# Minibinder mutations at the surface of NusB

The target was the transcription antitermination protein NusB from Pseudomonadota.

Target sequence: MTSKKVHGRHGSRWLALQGLYAWVLTNNSIPSIEQDLVASDFQFNPQTVDIMPKISFDAPYVHELIHGIAARKSTLDDLMRPHLDRPLEDLNPVEYAVLLIAIYELSERPEIPYKVVINEAILLAKQFGAQDSHKFVNGVLDKTAKALRRRELASA

Starting binder sequence: MKEILLELAEELLEEIEELKNPKLRKKIKKAIKDVKKAVKDGKAEEITKQIVNIMRQIRESGDLDEDQMEDVRSTARYIMEYAMLLAQQQ

Backbone model:
């Protein structure tokens, strides 16, 4: 159980990003988007094209991320807002969705080290964001982690 | 990337021929043609918005059985994924 959870977490964040990106762009309900785009029993195995390698993922974790983030959108927005250099509404949708995933994990998944959360967010920003998105994401998350993980940072 | 998206849009066009309501079918065909135009113009976010709206309308119509709906969902997921990748090339 534990080893399977470790395997596929990166792919789970990948798929959650896809669903959250759609949600951010359209403001359609999460159940509608999940049912139509990300749903449930389907084990997503990208077509064998050169730019989309096969991805291992954990379907329960994809579901948790999408629903957990949507349920906590207001709280997650408030957690990131003090650390933004621009209005939240001006964020690139990919940057915003990556930040939502990372800040959810920082606040709701304390067993995941903050350095792992930040590294995974940077990888997503490099893969799907604009040329400098990963630098922006890193800056916001460095500040947000200092606020949310004070005990972890003090113990290090 | 655009070539794969155009092929997927053509696949979606074939799959929605199974829609029973002819007014809905014509509306969805027009929306898919708008998707193809957005692909050609490199408007990645527009592709995503159109696909989400198309899928919601098809599902709410109840016109497709579960196997047909599953085919449409699979095609839409690939379009969405490639649209997000296209966005990063800009």
């Amino acid at each position: 159980m534990t080893s399977k959870k470790v395997h596929g977490r990166h792919g789970s964040r990948w798929l959650a990003l896809q669903g959250l990106y759609a949600w951010v762009l359209t403001n359609n309900s999460i159940p509608s988007i999940e049912q139509d785009l990300v749903a449930s029993d389907f084990q997503f195995n990208p077509q064998t094209v050169d730019i989309m390698p096969k991805i291992s993922f954990d379907a329960p974790y994809v579901h948790e991320l999408i629903h957990g983030i949507a349920a906590r959108k207001s709280t997650l927005d408030d957690l990131m807002r003090p650390h933004l250099d621009r209005p939240l509404e001006d964020l690139n949708p990919v940057e915003y969705a990556v930040l939502l995933i990372a800040i959810y994990e920082l606040s709701e998944r304390p067993e995941i080290p903050y350095k792992v959360v930040i590294n995974e967010a940077i990888l997503l920003a490099k893969q799907f964001g604009a040329q400098d998105s990963h630098k922006f994401v890193n800056g916001v998350l460095d500040k947000t982690a200092k606020a949310l993980r004070r005990r972890e940072l003090a113990s290090a | 990337m655009k070539e794969i998206l155009l092929e997927l849009a053509e696949e979606l066009l074939e799959e929605i021929e199974e829609l029973k309501n002819p007014k809905l079918r014509k509306k969805i065909k027009k929306a898919i043609k708008d998707v193809k135009k957005a692909v050609k113009d490199g408007k990645a976010e527009e592709i995503t918005k159109q696909i989400v709206n198309i899928m919601r309308q098809i599902r709410e119509s109840g016109d497709l059985d579960e196997d047909q709906m599953e085919d449409v969902r699979s095609t839409a997921r690939y379009i969405m994924e490639y649209a997000m990748l296209l966005a990063q090339q800009q």

Every structure and binding effect described here was predicted computationally, not measured.

## Binder helices 3 and 4

Step 1 changed the binder's arginine 59 to asparagine and methionine 84 to glutamine, and was expected to hurt binding badly. In helix 3, Arg59 had formed a salt bridge with the target's Asp36 and a hydrogen bond to its Ser32. In helix 4, Met84 had rested against the target's Leu17, Tyr21 and Phe128. The variant could not be placed reliably. Losing the charge or putting an amide in a hydrophobic patch could each explain this, and the starting sequence remained the working design.

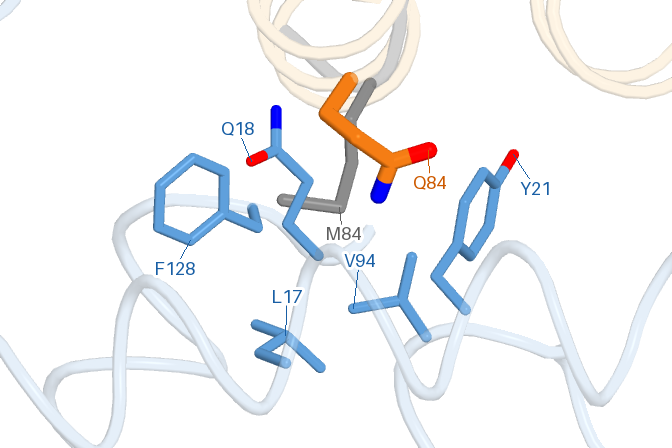
Methionine 84 to glutamine, overlaid on the earlier pose near the target's Leu17, Tyr21 and Phe128, with the old side chain gray, the new one orange and target residues blue. The close-ups each come from a single predicted structure, whose polar contacts are dashed; the text follows the consensus of the predictions, so the two can differ.

In step 2, arginine 73 to asparagine with alanine 87 to leucine, both in helix 4, was expected to hurt severely. Arg73 had hydrogen-bonded to the backbone of the target's Gln35 and lain against its Asp36, while Ala87 only grazed its Tyr21. No dependable binding arrangement emerged. Asparagine may have been too short, or leucine too bulky, and neither was kept.

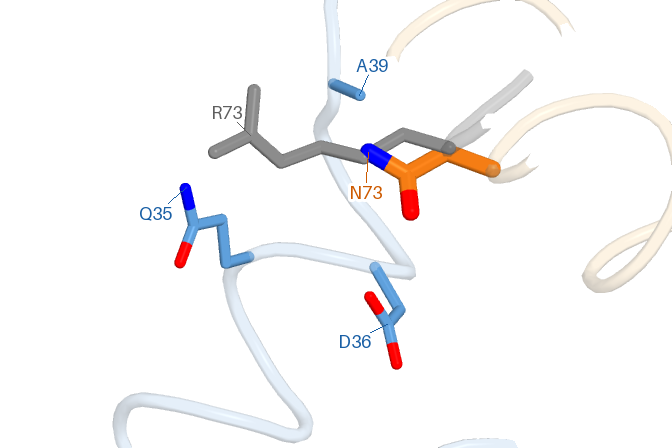
Arginine 73 to asparagine, near the target's Gln35, Asp36 and Ala39.

Step 3, lysine 49 to phenylalanine and glutamine 88 to valine, was expected to make little difference. Binder position 49, in helix 3, traded the target's Leu25 for its Thr26. Val88, near the end of helix 4, touched the target's Phe128 and Gly129 just as glutamine had. Hydrogen bonds gained by helix 3 may have offset the one lost by the binder's Arg73. The working design stood.

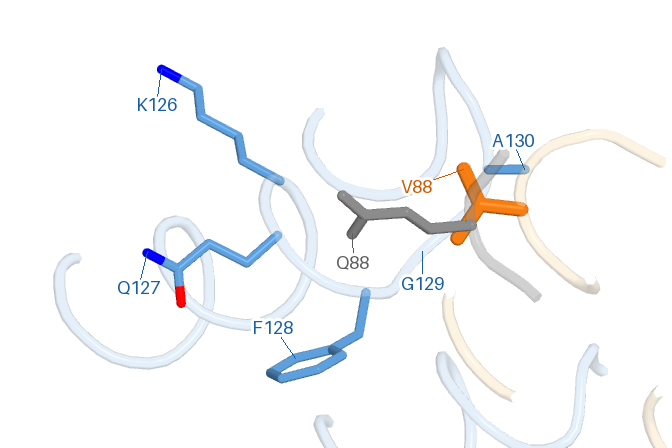
Glutamine 88 to valine, beside the target's Phe128 and Gly129.

Arginine 56 to lysine and arginine 77 to valine, in step 4, were expected to leave binding much the same. Either side chain at binder position 56 only skimmed the target. Arg77, in helix 4, had contacted the target's Leu37 and Phe42 and made hydrogen bonds with its Gln18 and Leu37. Valine retained only the packing against Leu37, which suggested that those hydrogen bonds were dispensable. The pair was not adopted.

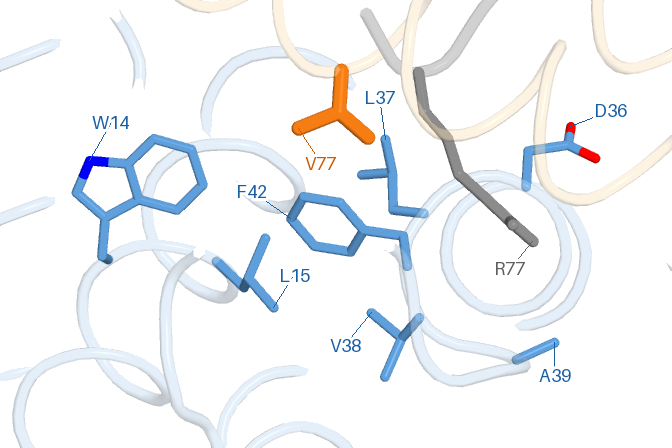
Arginine 77 to valine, near the target's Trp14, Leu37 and Phe42.

Step 5 changed arginine 77 to glutamate alone, and was expected to hurt greatly. The contacts with the target's Gln18, Leu37 and Phe42 gave way to an uncertain placement of the whole binder. Since valine had been tolerated, the likely trouble was the added negative charge, close to hydrophobic side chains and the target's acidic Asp36. Arg77 stayed.

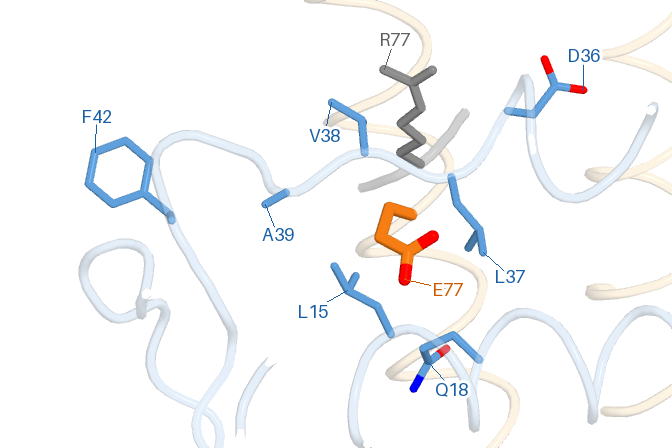
Arginine 77 to glutamate, near the target's Gln18, Asp36, Leu37 and Phe42.

## Helix 4 and the target's loops

In step 6, glutamine 88 to asparagine was expected to help. The shorter side chain still lay against the target's Phe128 and Gly129, but also touched its Ala130 and hydrogen-bonded to its Asn92 and the backbone of Phe128. Removing one methylene apparently put the amide at a better distance from these partners. The binder's Arg73 lost its packing on the target's Asp36, but Asn88 entered the working design.

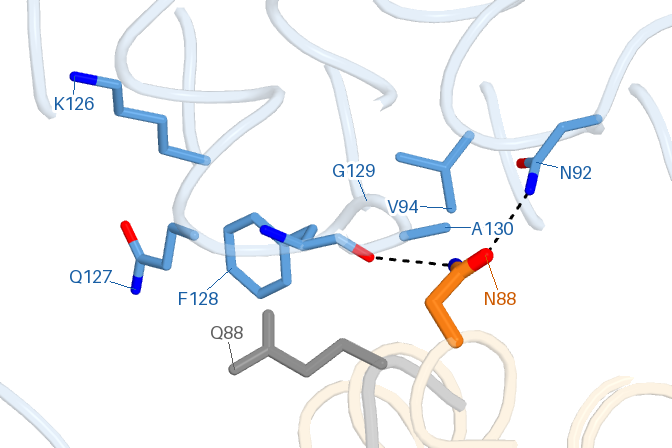
Glutamine 88 to asparagine, among the target's Asn92, Phe128, Gly129 and Ala130.

Step 7 paired methionine 84 to arginine with leucine 85 to valine, and was expected to hurt heavily. Met84 had nestled among the target's Leu17, Gln18, Tyr21, Val94 and Phe128, with Leu85 also against Phe128. The variant found no convincing position on the target and was dropped. Burying a charge in this largely nonpolar site was a plausible cause, although valine, which is less suited to helices than leucine, may have contributed.

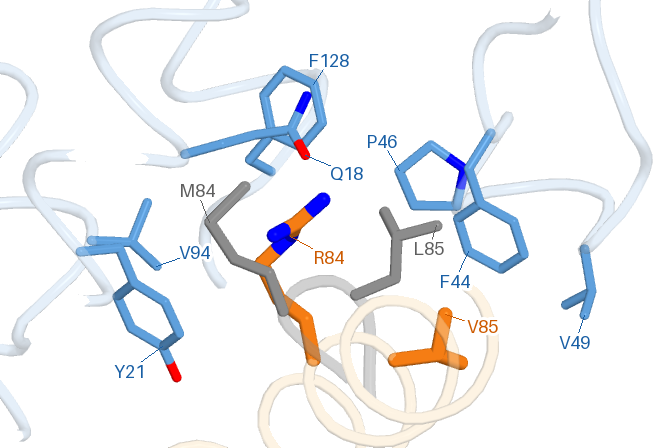
Methionine 84 to arginine and leucine 85 to valine, near the target's Tyr21, Val94 and Phe128.

Tyrosine 78 to phenylalanine and alanine 87 to glycine, in step 8, were expected to hurt. The binder's ring at 78 shifted from the target's Phe42 and Met52 to its Phe44 and Pro46, and Gly87 lost alanine's faint contact with the target's Tyr21. The missing hydroxyl may have mattered, or glycine may have loosened helix 4. Both were set aside.

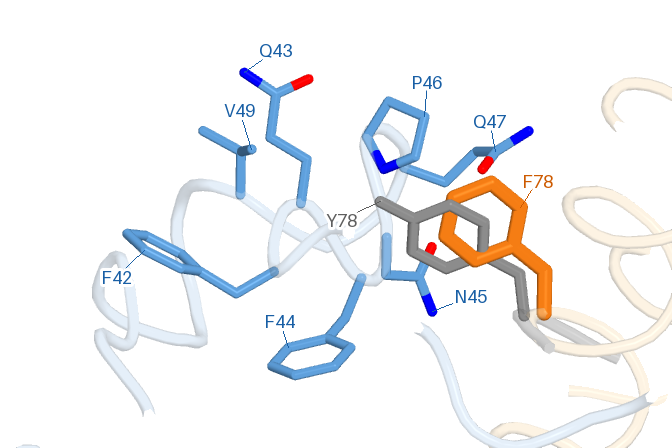
Tyrosine 78 to phenylalanine, beside the target's Phe42, Phe44 and Pro46.

Step 9, tyrosine 82 to asparagine with asparagine 88 to aspartate, was expected to hurt a great deal. Binder position 82 lost its packing against the target's Ile51 and Met52. Asp88 still touched the target's Phe128 and Gly129, but the hydrogen bonds to Asn92 and the Phe128 backbone were gone. Unlike asparagine, a charged aspartate side chain cannot donate to a backbone carbonyl. Either loss could have been responsible, and the working design was unchanged.

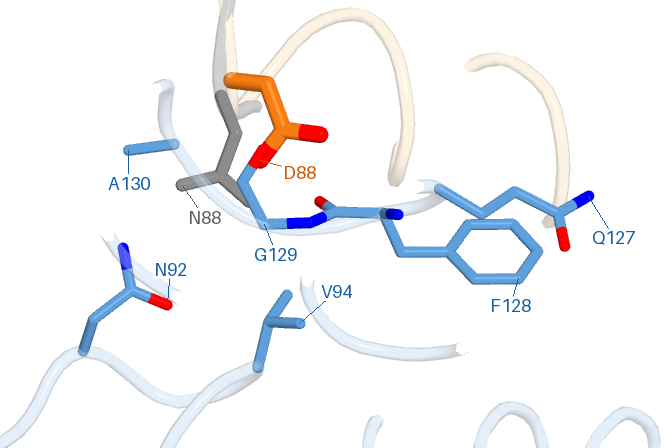
Asparagine 88 to aspartate, near the target's Asn92, Phe128 and Gly129.

Step 10 changed glutamate 70 to lysine and aspartate 71 to lysine, early in helix 4, and was expected to help. Glu70 had hardly reached the target's Asp41, whereas Lys70 settled against it. Binder position 71 had no lasting target contact before or after. Replacing two acids with two bases probably suited this acidic stretch of the target, though their shares could not be separated. Both lysines were carried forward.

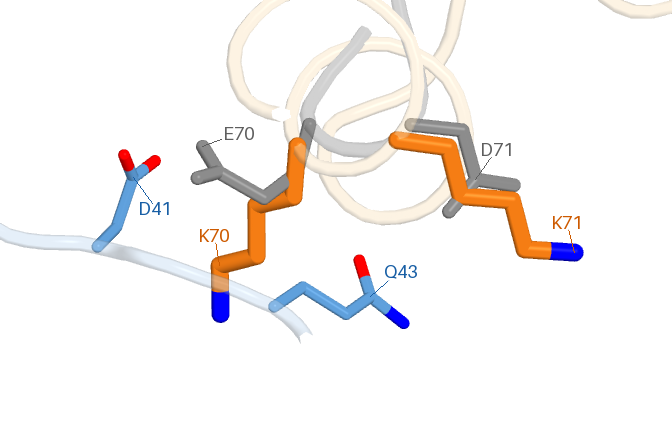
Glutamate 70 to lysine and aspartate 71 to lysine, near the target's Asp41 and Gln43.

## Helix 1 and the ends of helix 4

In step 11, leucine 8 to tyrosine and glutamate 14 to alanine, both in helix 1, were expected to hurt. Leu8 had packed against the target's Thr48 and Ile51, and Glu14 had brushed its Gln47. Neither replacement stayed in touch with the target. Tyrosine may have been too large for leucine's place, and new contacts from helix 4 to the target's Gln18 evidently did not compensate. The pair was discarded.

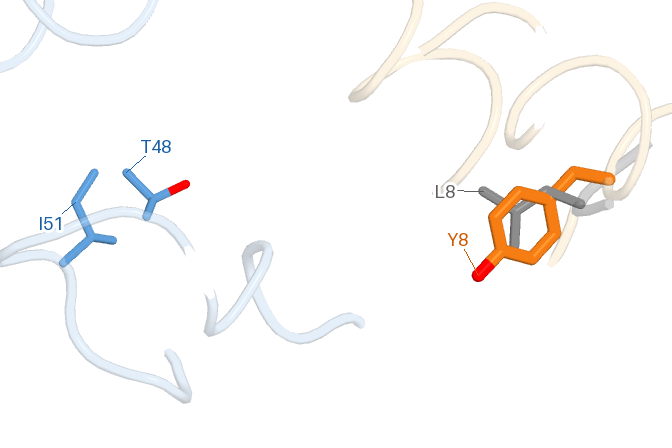
Leucine 8 to tyrosine, near the target's Thr48 and Ile51.

Step 12 reverted lysine 71 to aspartate and asparagine 88 to glutamine, and was expected to hurt. Binder position 71 remained out of contact, while Gln88 gave up the hydrogen bonds to the target's Asn92 and Phe128 backbone. This agreed with step 6, although the restored negative charge could also have played a part. The working design kept Lys71 and Asn88.

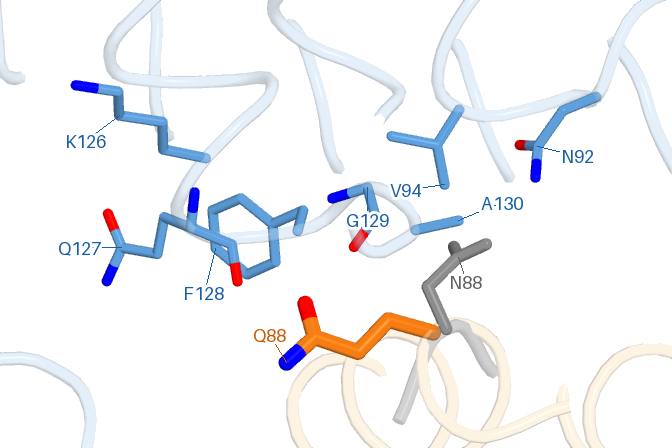
Asparagine 88 to glutamine, near the target's Asn92, Phe128 and Gly129.

Methionine 84 to isoleucine with leucine 85 to lysine, in step 13, was expected to help. Ile84 held on to the target's Gln18, Tyr21 and Phe128 but no longer reached its Leu17 or Val94. Lys85 lay against Phe128 as leucine had, and the binder's Arg77 moved from the target's Leu15 to its Trp14. The contacts did not clearly explain the gain. Isoleucine did preserve the nonpolar character that glutamine and arginine had lacked, and lysine's long hydrocarbon stem can cover an aromatic ring. Both joined the working design.

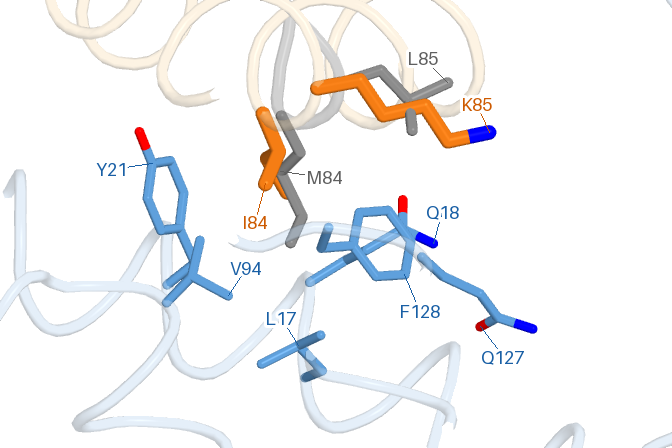
Methionine 84 to isoleucine and leucine 85 to lysine, near the target's Gln18, Tyr21 and Phe128.

## Helix 3 and its neighbor, helix 1

Step 14, glutamine 50 to isoleucine, was expected to have essentially no effect. Neither side chain at this helix 3 position engaged the target, so the added hydrophobic surface presumably had nothing to bind. Gln50 was retained.

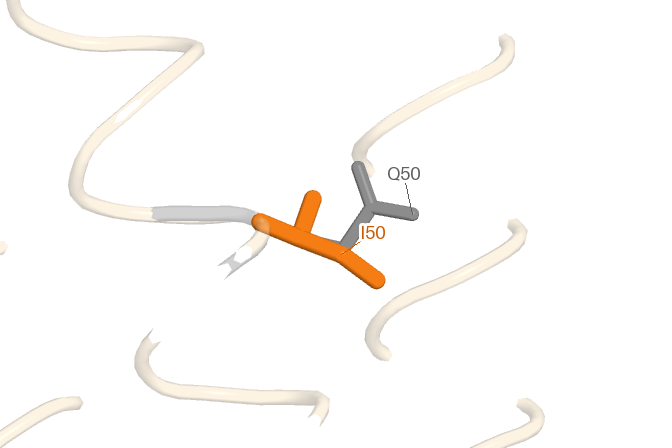
Glutamine 50 to isoleucine, with no target residue close enough to be drawn.

In step 15, isoleucine 16 to valine and threonine 48 to valine were expected to neither help nor hurt appreciably. Binder position 16, in helix 1, stayed clear of the target. The binder's Val48 met the target's Tyr21, Ala22 and Leu25 just as threonine had, suggesting that a small branched shape mattered more than the hydroxyl. Neither mutation was kept.

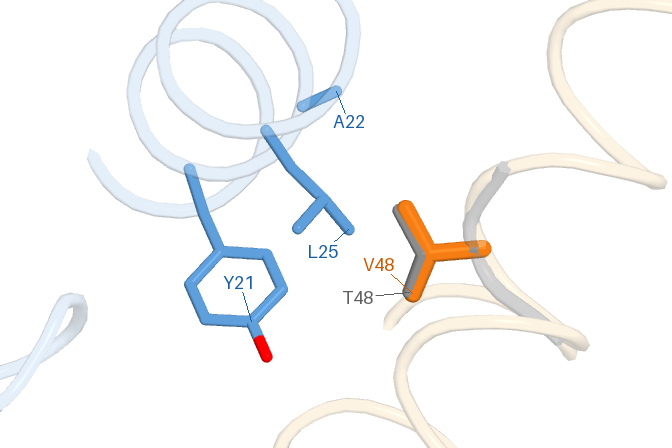
Threonine 48 to valine, against the target's Tyr21, Ala22 and Leu25.

## What the predictions favor against NusB

The best design came from step 13 and carried Lys70, Lys71, Ile84, Lys85 and Asn88. It was expected to bind far better than the starting design, and its interface was predicted with confidence.

Final binder sequence: MKEILLELAEELLEEIEELKNPKLRKKIKKAIKDVKKAVKDGKAEEITKQIVNIMRQIRESGDLDEDQMKKVRSTARYIMEYAIKLANQQ

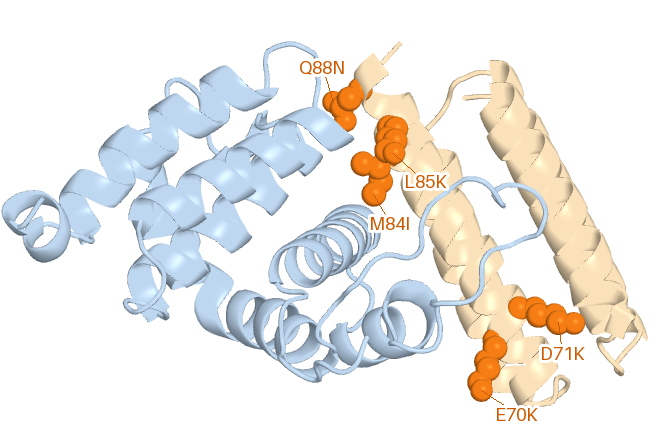
The whole final complex, with the target pale blue, the binder pale orange and the side chains that differ from the start as orange spheres.

Helix 4 carried much of the modelled interface. The clearest preference was for asparagine at binder position 88, hydrogen-bonding to the target's Asn92 and Phe128 backbone. The predictions also favored a nonpolar residue at 84 against the target's Tyr21 and Phe128, with a long side chain beside it at 85.

Along the target's acidic stretch, they favored positive charge. The best design had lysines at 70 and 71, with Arg73 salt-bridged to the target's Asp41 and Arg59 to its Asp36. Binder Leu8 and Tyr78 packed against the target's loop around Pro46, while a small branched residue at binder position 48 suited the target's Tyr21, Ala22 and Leu25.

The clearest thing to avoid was glutamate at 77, where arginine or valine was tolerated. With less certainty, because they were tested in pairs, the predictions disfavored polar or charged residues at 84, aspartate at 88, asparagine at 59, 73 or 82, tyrosine at 8, phenylalanine at 78, and replacing Ala87 with leucine or glycine.